Interviewer: What is the target?

Designer: It is a PepSY domain-containing protein from Pseudomonadota, possibly just one domain of it.

Interviewer: The target sequence is MKKIQSILMVSMLLGTISVPAMADNDERIYRENRNQYITHDKAREIAIESVGGGYVKHDDVDFEYNRQYGAHFEVEVHGQDGREYEIKIDAKTGKVLYKHQDQ

The starting binder, a nanobody, is QVQLVESGGGLVQAGGSLRLSCAASGSIGSIDDVGWYRQAPGKQRELVAVIIGGKTTQYADSVEGRSTISSDNAKNTVYLQLSSLKPEDTAVYYCNAVENRPRKSEKSPFYWGQGTQVTVSS

This is the structural model for those sequences.
Amino acid sequence: MKKIQSILMVSMLLGTISVPAMADNDERIYRENRNQYITHDKAREIAIESVGGGYVKHDDVDFEYNRQYGAHFEVEVHGQDGREYEIKIDAKTGKVLYKHQDQ
Amino acid sequence: QVQLVESGGGLVQAGGSLRLSCAASGSIGSIDDVGWYRQAPGKQRELVAVIIGGKTTQYADSVEGRSTISSDNAKNTVYLQLSSLKPEDTAVYYCNAVENRPRKSEKSPFYWGQGTQVTVSS
């Protein structure tokens, strides 16, 4: 006749409330203008193709909005060749704005 | 500091199977992606398989359907199971591990193992 399940529900609720991080503003811009931008999945595909294959490190595709590049995606790729690449992709057009081989 | 040690390579007949192991040691708590590359004589190194973020797997087309990457977190070891081996699979196989980055603007540290030779005879 007990009752232990109630405690878990409270923990789950409290664990979901967090203060937005700095990157949350960029993600809000993405969501509010989503019809103008390519998807994160499309940006992943473009980044991998731009270096001839590989995988996106941490499965991280970051939308950013700034003065230098406007609306763009930041992607790190561990290339098929084992080298490291930093890629910036225009969020509206999918054009590769920047590609640098780090190592 | 992370060290990676590959094992399980050797000579195997075409059509056979082999399980490669990548044992990780050191400060491994931040390792996020672990994968296998291979390099055949006279060729560029190529990705074979990877576990990304500890959950998402990706395979090269050349081994799709005949390889499985997996992990044993209790042993800090990642495995690559290869089956239906072909002479073209002959290569040195390397383990690679990538640390999670502390901040979005920082590069992720990464590590390579010494490699283990796989030789497939016809």
């Amino acid at each position: 006749m007990k009752k232990i399940q109630s405690i878990l529900m409270v923990s789950m609720l409290l664990g979901t409330i967090s203060v937005p991080a700095m990157a949350d503003n960029d993600e809000r811009i993405y969501r509010e203008n989503r019809n103008q931008y390519i998807t994160h999945d499309k940006a992943r595909e473009i980044a991998i193709e731009s270096v001839g294959g590989g995988y996106v490190k941490h499965d991280d595709v970051d939308f950013e909005y700034n003065r230098q590049y406007g609306a763009h995606f930041e992607v790190e790729v561990h290339g098929q060749d084992g080298r490291e690449y930093e890629i910036k992709i225009d969020a509206k057009t999918g054009k590769v704005l920047y590609k640098h081989q780090d190592q | 500091q992370v060290q990676l040690v590959e094992s399980g390579g050797g000579l195997v007949q075409a059509g056979g199977s082999l399980r490669l192991s990548c044992a990780a040691s050191g400060s491994i708590g931040s390792i996020d992606d672990v994968g296998w590359y291979r390099q055949a004589p006279g060729k560029q190194r190529e990705l074979v398989a990877v576990i990304i973020g500890g959950k998402t797997t990706q395979y090269a087309d050349s081994v799709e359907g005949r390889s499985t990457i997996s992990s044993d977190n209790a042993k800090n070891t990642v495995y690559l199971q290869l089956s239906s081996l072909k002479p073209e699979d002959t290569a040195v196989y390397y383990c690679n591990a990538v640390e999670n980055r502390p901040r979005k603007s920082e590069k992720s540290p990464f590590y390579w193992g010494q490699g283990t030779q796989v030789t497939v005879s016809s």

Where does it sit?

Designer: Numbering sequentially along each chain, it covers target strands and loops that include Tyr55, Lys57, His58 and His78, beside an acidic surface formed by Asp60, Asp62, Glu76, Glu84 and Glu86. All structures and binding effects here are computed, so they are plausible estimates rather than measurements. Each variant is compared with the reference, the best design so far.

Interviewer: How does Ile52Leu, in CDR2, affect the favourability of binding?

Designer: It is predicted to fall sharply. Ile52 rests against the target's Tyr55, His58 and Asp59, while the leucine variant has no reliable pose. Leucine is the same size but branches farther from the backbone, so shape may matter here.

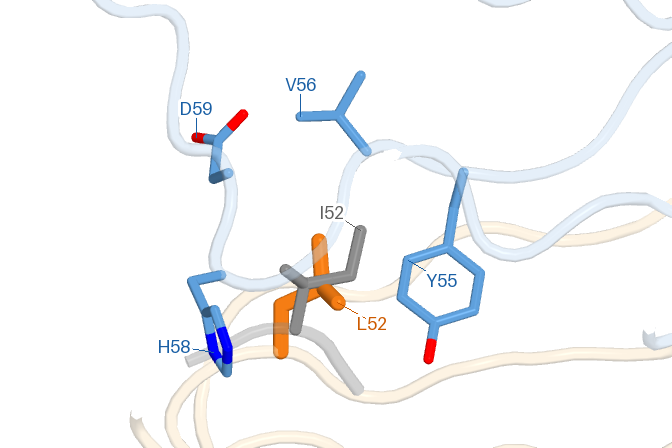
Ile52Leu is laid onto the earlier pose near target Tyr55, His58 and Asp59, with the old side chain gray, the new one orange and target residues blue. Only one of the repeated predictions is pictured each time, with dashes for its possible hydrogen bonds; the text goes by what most predictions agree on, which may be fewer bonds.

Interviewer: Is Ser108Thr, in CDR3, a stronger binder than the reference?

Designer: No, it is predicted to be weaker. Ser108 hydrogen-bonds to the target's His58 and, through its backbone, Lys57. Threonine engages only Lys57, and the binder's Arg101 loses its salt bridge to target Asp62. The extra methyl may shift the loop.

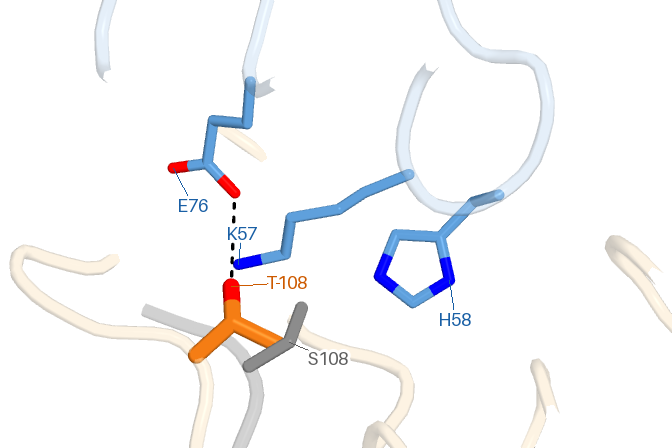
Ser108Thr is shown with target Lys57, His58 and Glu76.

Interviewer: Do Val50Tyr, Lys104Tyr, Lys107Tyr and Phe110Ala together reduce binding?

Designer: Yes, greatly, in the prediction, and no dependable pose emerges. In the reference, Val50 touches the target's Tyr55, Lys104 its Asp62 and Glu64, and Phe110 its Glu84, while Lys107 forms salt bridges with Glu86 and Asp102. Removing positive charge beside an acidic surface could hurt, but no substitution can be singled out.

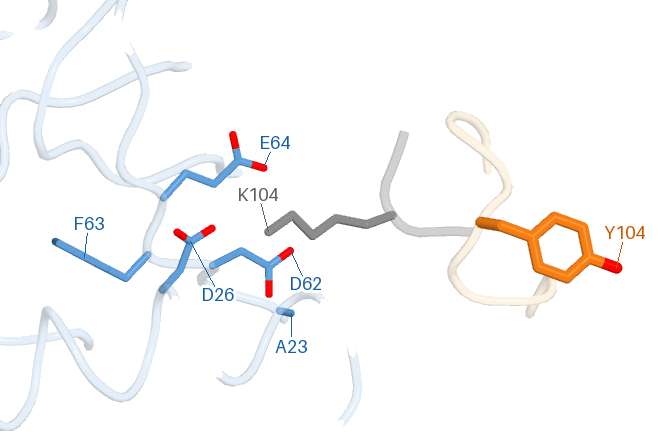
Lys104Tyr is laid onto the earlier pose near target Asp26, Asp62 and Glu64.

Interviewer: What is the effect of Asp33Tyr, in CDR1?

Designer: Negative, and strongly so in the model. Asp33 lies against the target's Tyr55 and His58 and hydrogen-bonds to the His58 backbone. The variant cannot be placed with confidence, perhaps because the ring is too bulky.

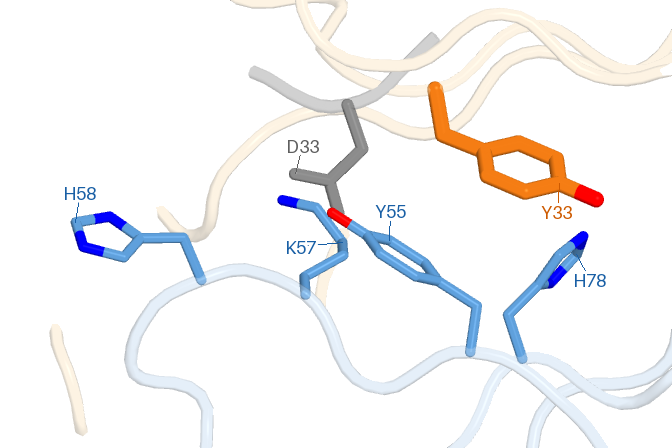
Asp33Tyr is shown with target Tyr55, Lys57, His58 and His78.

Interviewer: What does Asp32Thr, next door, do to the favourability of binding?

Designer: It is predicted to rise, and this variant becomes the reference. Threonine keeps aspartate's hydrogen bond to the target's His58, although packing against that residue diminishes. The contacts don't explain the gain, but shedding negative charge near an acidic target might help.

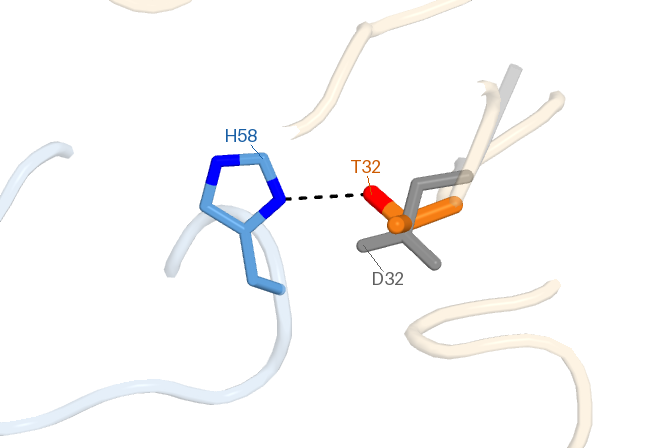
Asp32Thr is shown with target His58.

Interviewer: Is the variant with Asp33Ala, Glu99Leu, Arg101Lys and Phe110Arg a stronger binder?

Designer: Yes, stronger by prediction, and all four are carried forward. Ala33 still touches the target's Tyr55 but gives up the bond to the His58 backbone. Where Glu99 only grazed His58, Leu99 bonds through its backbone to Lys57. Lys101 keeps arginine's salt bridges to target Asp62 and Glu76 and adds hydrogen bonds with Asp59. Arg110 lies against target Glu84 as phenylalanine did, but adds a salt bridge to it and a bond to the Gly82 backbone. Better charge matching is a plausible reason, though the credit belongs to the set.

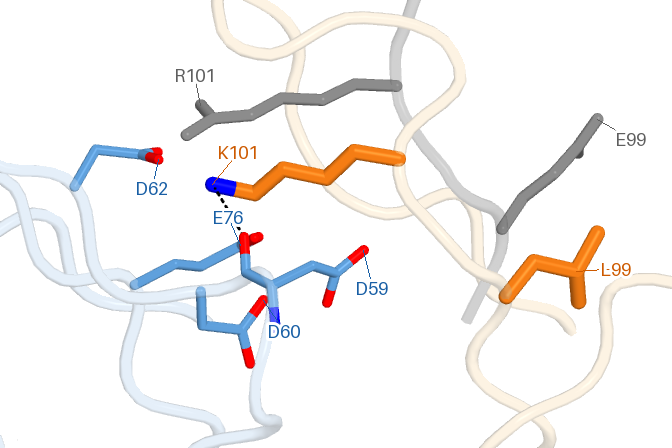
Arg101Lys and Glu99Leu are shown with target Asp59, Asp60, Asp62 and Glu76.

Interviewer: Do Ile52Val, Val98Arg, Lys101Gln and Lys107Pro reduce binding?

Designer: Yes, a large reduction is predicted, with no trustworthy pose. Ile52 and Val98 provide packing against the target's Tyr55, Lys57 and His78. Glutamine and proline cannot replace the lysines' salt bridges to target Asp62, Glu76 and Asp102. Any of these changes could be responsible.

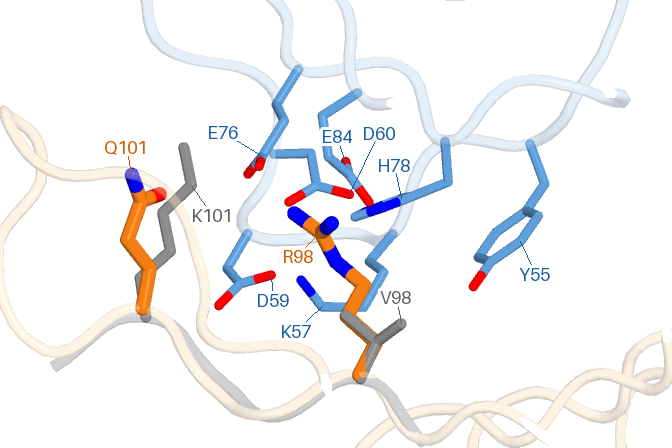
Lys101Gln and Val98Arg are laid onto the earlier pose near target Lys57, Asp59, Glu76 and His78.

Interviewer: What is the effect of Val50Ile, Val98Pro, Lys104Ile and Ser108Gly?

Designer: Very negative in the prediction, and the pose is again uncertain. The valines sit against the target's Tyr55, Lys57 and His78, and Lys104 pairs with its Asp26. In this reference, Ser108 hydrogen-bonds to target Lys57, Asp60 and Glu76. Glycine has no hydroxyl to offer, and both it and proline may reshape CDR3, but their effects aren't separable.

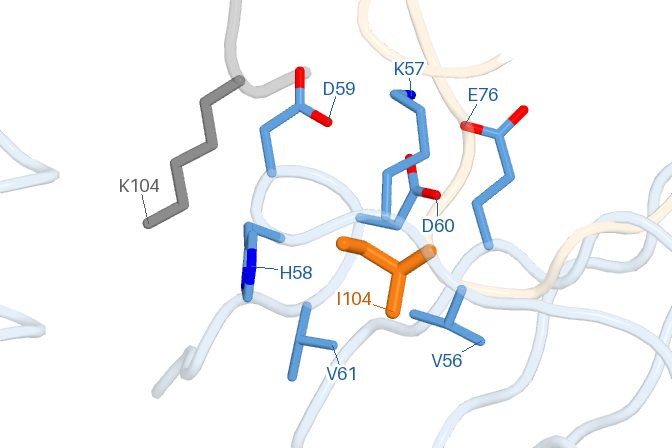
Lys104Ile is laid onto the earlier pose near target Asp59, Asp60 and Glu76.

Interviewer: How does Lys107Glu alone affect the favourability of binding?

Designer: It goes down in the model. The salt bridge to the target's Asp102 gives way to neighbouring negative charges. A new hydrogen bond to the backbone of target Gln103 apparently fails to offset the repulsion.

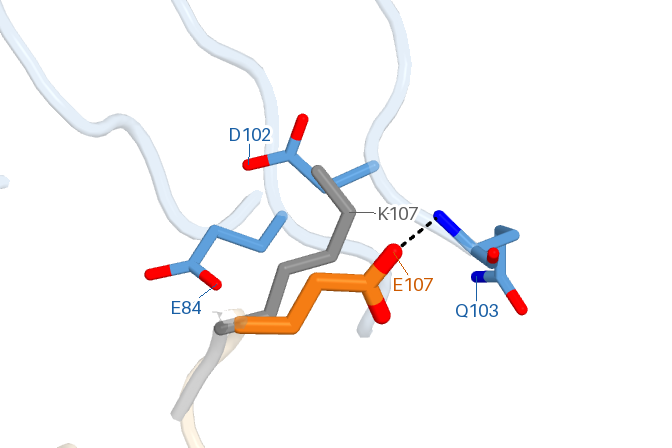
Lys107Glu is shown near target Glu84, Asp102 and Gln103, with the old binder laid onto the new pose.

Interviewer: Do Thr32Tyr, Gln58Lys and Leu99Glu make a stronger binder?

Designer: No, a weaker one is expected. Tyr32 stays against the target's Lys57 and adds a hydrogen bond to His78, while the binder's Lys58 preserves glutamine's bond to the backbone of target Gly54. However, Glu99 loses leucine's backbone bond to Lys57, and the binder's Tyr37 loses its bond to target Gly79. Those losses may outweigh the gain.

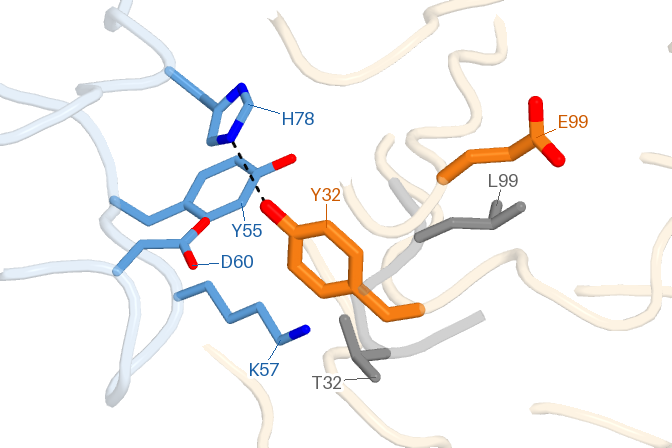
Thr32Tyr and Leu99Glu are shown with target Tyr55, Lys57, Asp60 and His78.

Interviewer: Do Val50Trp, Asn100His and Lys107Arg reduce binding?

Designer: Yes, they are predicted to. Trp50 reaches beyond the target's Tyr55 to Gly54 and Gln80, and Arg107 adds salt bridges to Glu84 and Glu86 while keeping Asp102. His100, like asparagine, only brushes target Asp59. The binder's Gln58 loses its bond to Gly54, possibly crowded by tryptophan, but otherwise the contacts don't explain the decline.

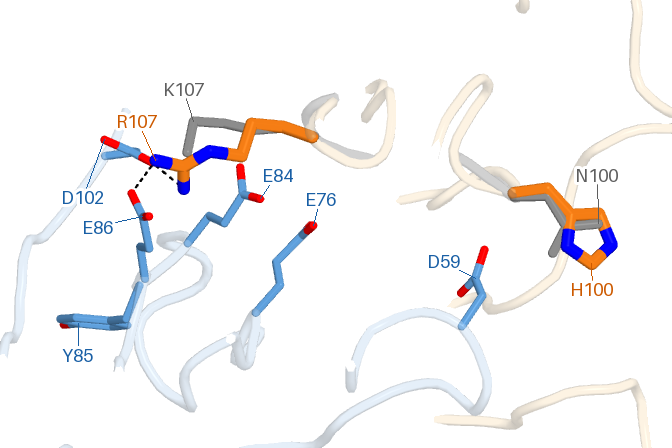
Lys107Arg and Asn100His are shown with target Asp59, Glu84, Glu86 and Asp102.

Interviewer: What is the effect of Ile28Thr, in CDR1?

Designer: Neutral, as modelled. Neither side chain makes lasting contact with the target, and the reference stays as it is.

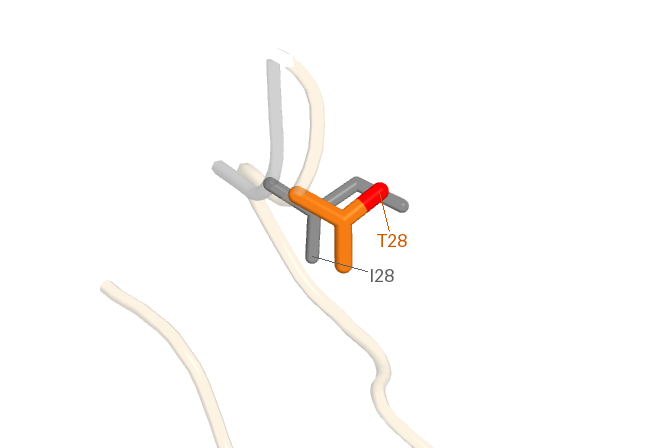
Ile28Thr is shown with no target residue close enough to draw.

Interviewer: How is the favourability of binding affected by Thr32Tyr, Ala33Asp, Leu99Arg and Glu106Gln?

Designer: It is predicted to drop. Asp33 gains a salt bridge to the target's Lys57, but Tyr32 and Arg99 hardly reach that lysine, which their predecessors both contacted. Position 106 has no stable contact either way. The binder's Tyr37 and Lys101 also lose bonds to target Gly79 and Asp59, suggesting a less favourable seating.

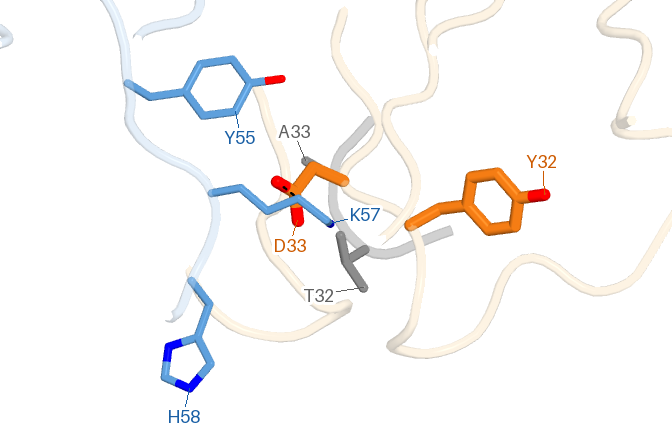
Ala33Asp and Thr32Tyr are shown with target Tyr55, Lys57 and His58.

Interviewer: Is Ser108Glu a stronger binder than the reference?

Designer: No, it is predicted to be much weaker. Glutamate forms a salt bridge with the target's Lys57 and a hydrogen bond to His78, but its charge lands near Asp60, Glu76 and Glu84. Serine's small, neutral hydroxyl can bond to both lysine and the acids, whereas glutamate probably repels the acids.

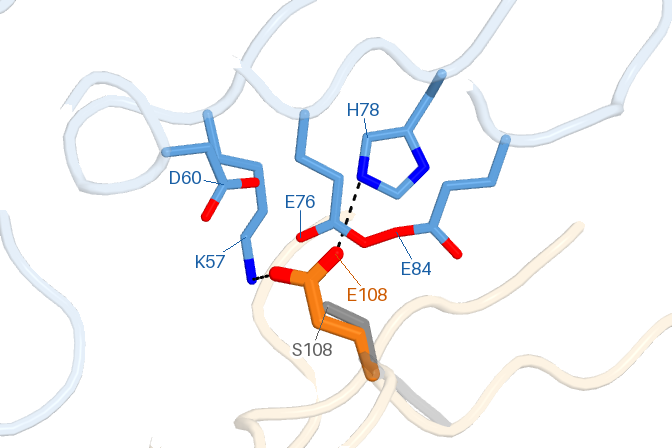
Ser108Glu is shown near target Lys57, Asp60, Glu76 and Glu84, with the old binder laid onto the new pose.

Interviewer: Do Thr32Tyr, Pro102Asp and Arg110Ser reduce binding?

Designer: Yes, by a large predicted margin. Tyr32 keeps contact with the target's Lys57 and adds a bond to the His58 backbone, and the binder's position 102 has no steady partner before or after. Ser110 scarcely reaches target Glu84, giving up arginine's salt bridge and its bond to Gly82. That loss is a likely contributor, though it isn't isolated.

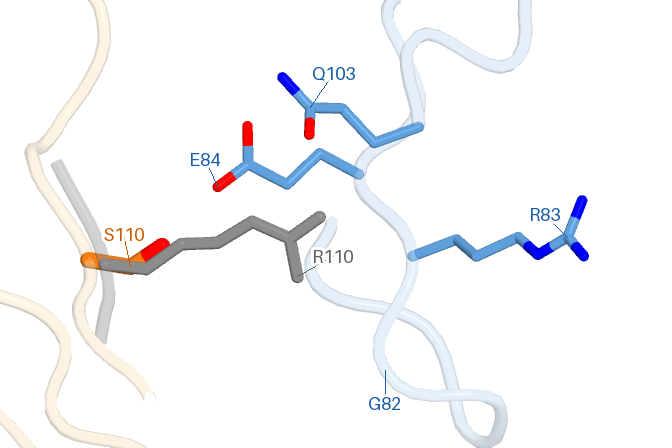
Arg110Ser is shown with target Gly82, Arg83 and Glu84.

Interviewer: What is the effect of Lys104Ser, Ser108Asp and Arg110Ile?

Designer: Negative, according to the model. Ser104 loses the salt bridge to the target's Asp26, and Ile110 the one to Glu84. Asp108 pairs with target Lys57 but sits close to Asp60 and Glu84. Each substitution makes CDR3 more negative, which probably suits this surface poorly.

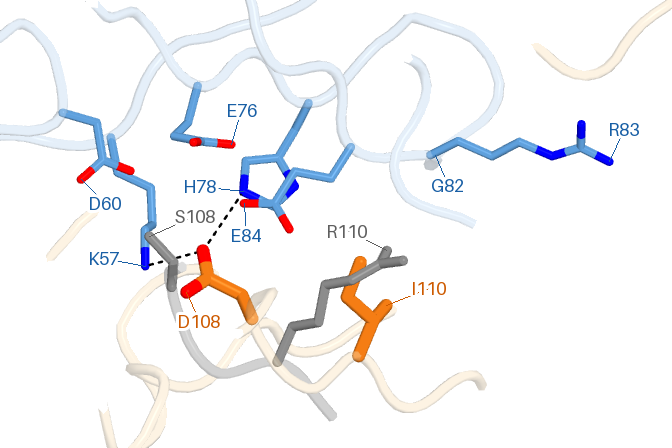
Ser108Asp and Arg110Ile are shown with target Lys57, Asp60, Gly82 and Glu84.

Interviewer: How do Ile28Thr, Thr32Asp and Asn100Lys affect the favourability of binding?

Designer: It goes up in the prediction, making this the new reference. Thr28 remains out of contact. Asp32 lies against the target's Lys57, as threonine did, but brings like charge near Asp59, and Lys100 only skims both residues. The binder's Lys101 gains packing on target Asp60, while salt bridges to Asp62 and Asp26 disappear. These contacts don't account for the improvement. Lys100 might offset the restored aspartate's charge, which would fit threonine being preferred earlier, when that lysine was absent.

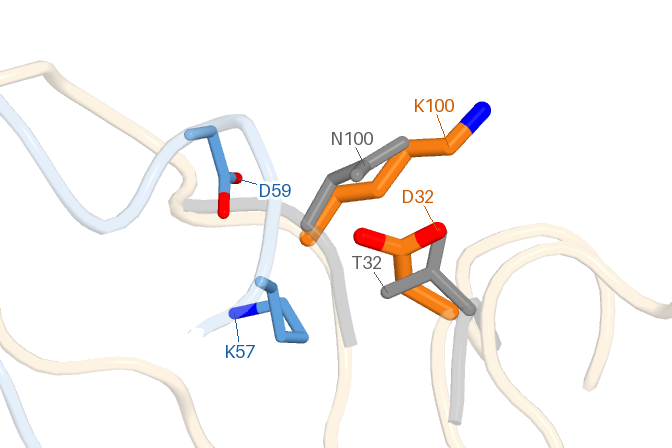
Thr32Asp and Asn100Lys are shown with target Lys57 and Asp59.

Interviewer: Is Gln58Thr, in CDR2, a stronger binder?

Designer: No, it is predicted to be about equivalent, so the reference stands. The shorter threonine loses the hydrogen bond to the backbone of target Gly54, suggesting that bond is dispensable.

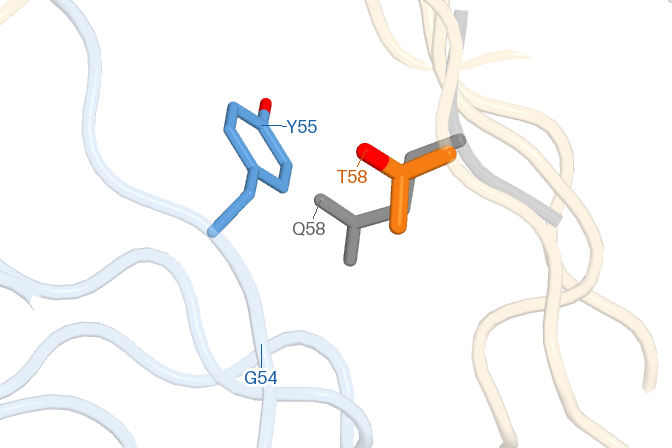
Gln58Thr is shown with target Gly54 and Tyr55.

Interviewer: Which design is best overall?

Designer: The one carrying Ile28Thr, Asp33Ala, Glu99Leu, Asn100Lys, Arg101Lys and Phe110Arg, with position 32 back at aspartate. It is predicted to bind far better than the start, with a confidently modelled interface.

Its sequence is QVQLVESGGGLVQAGGSLRLSCAASGSTGSIDAVGWYRQAPGKQRELVAVIIGGKTTQYADSVEGRSTISSDNAKNTVYLQLSSLKPEDTAVYYCNAVLKKPRKSEKSPRYWGQGTQVTVSS

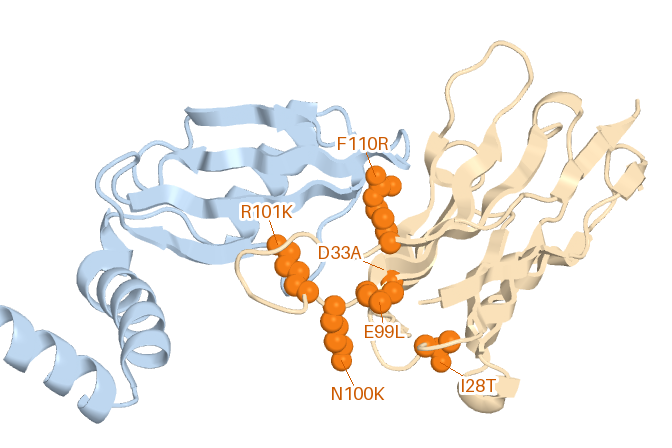
The final complex shows the target in pale blue, the binder in pale orange and side chains that differ from the start as orange spheres.

Interviewer: What does this target want from a binder?

Designer: The predictions favour positive CDR3 side chains facing its acids: Lys101 at the target's Glu76, Lys107 at Glu86 and Asp102, and Arg110 at Glu84. Position 108 suits a small, neutral serine that bonds to target Lys57, Asp60 and Glu76.

Around the target's Tyr55 and Lys57, they favour compact nonpolar residues, namely Ala33, Val50, Ile52 and Val98, although several of these were only changed in combination. The framework's Tyr37, Arg45 and Leu47 hydrogen-bond to the target backbone from Gly79 to Asp81. Binder positions 28 and 58 tolerate threonine, and the preference at 32 seems to depend on its neighbours.

The predictions argue against acids at 107 or 108, tyrosine at 33, and even the modest changes to leucine at 52 or threonine at 108. A new salt bridge is unlikely to pay if it puts like charges together or unseats the rest of the interface.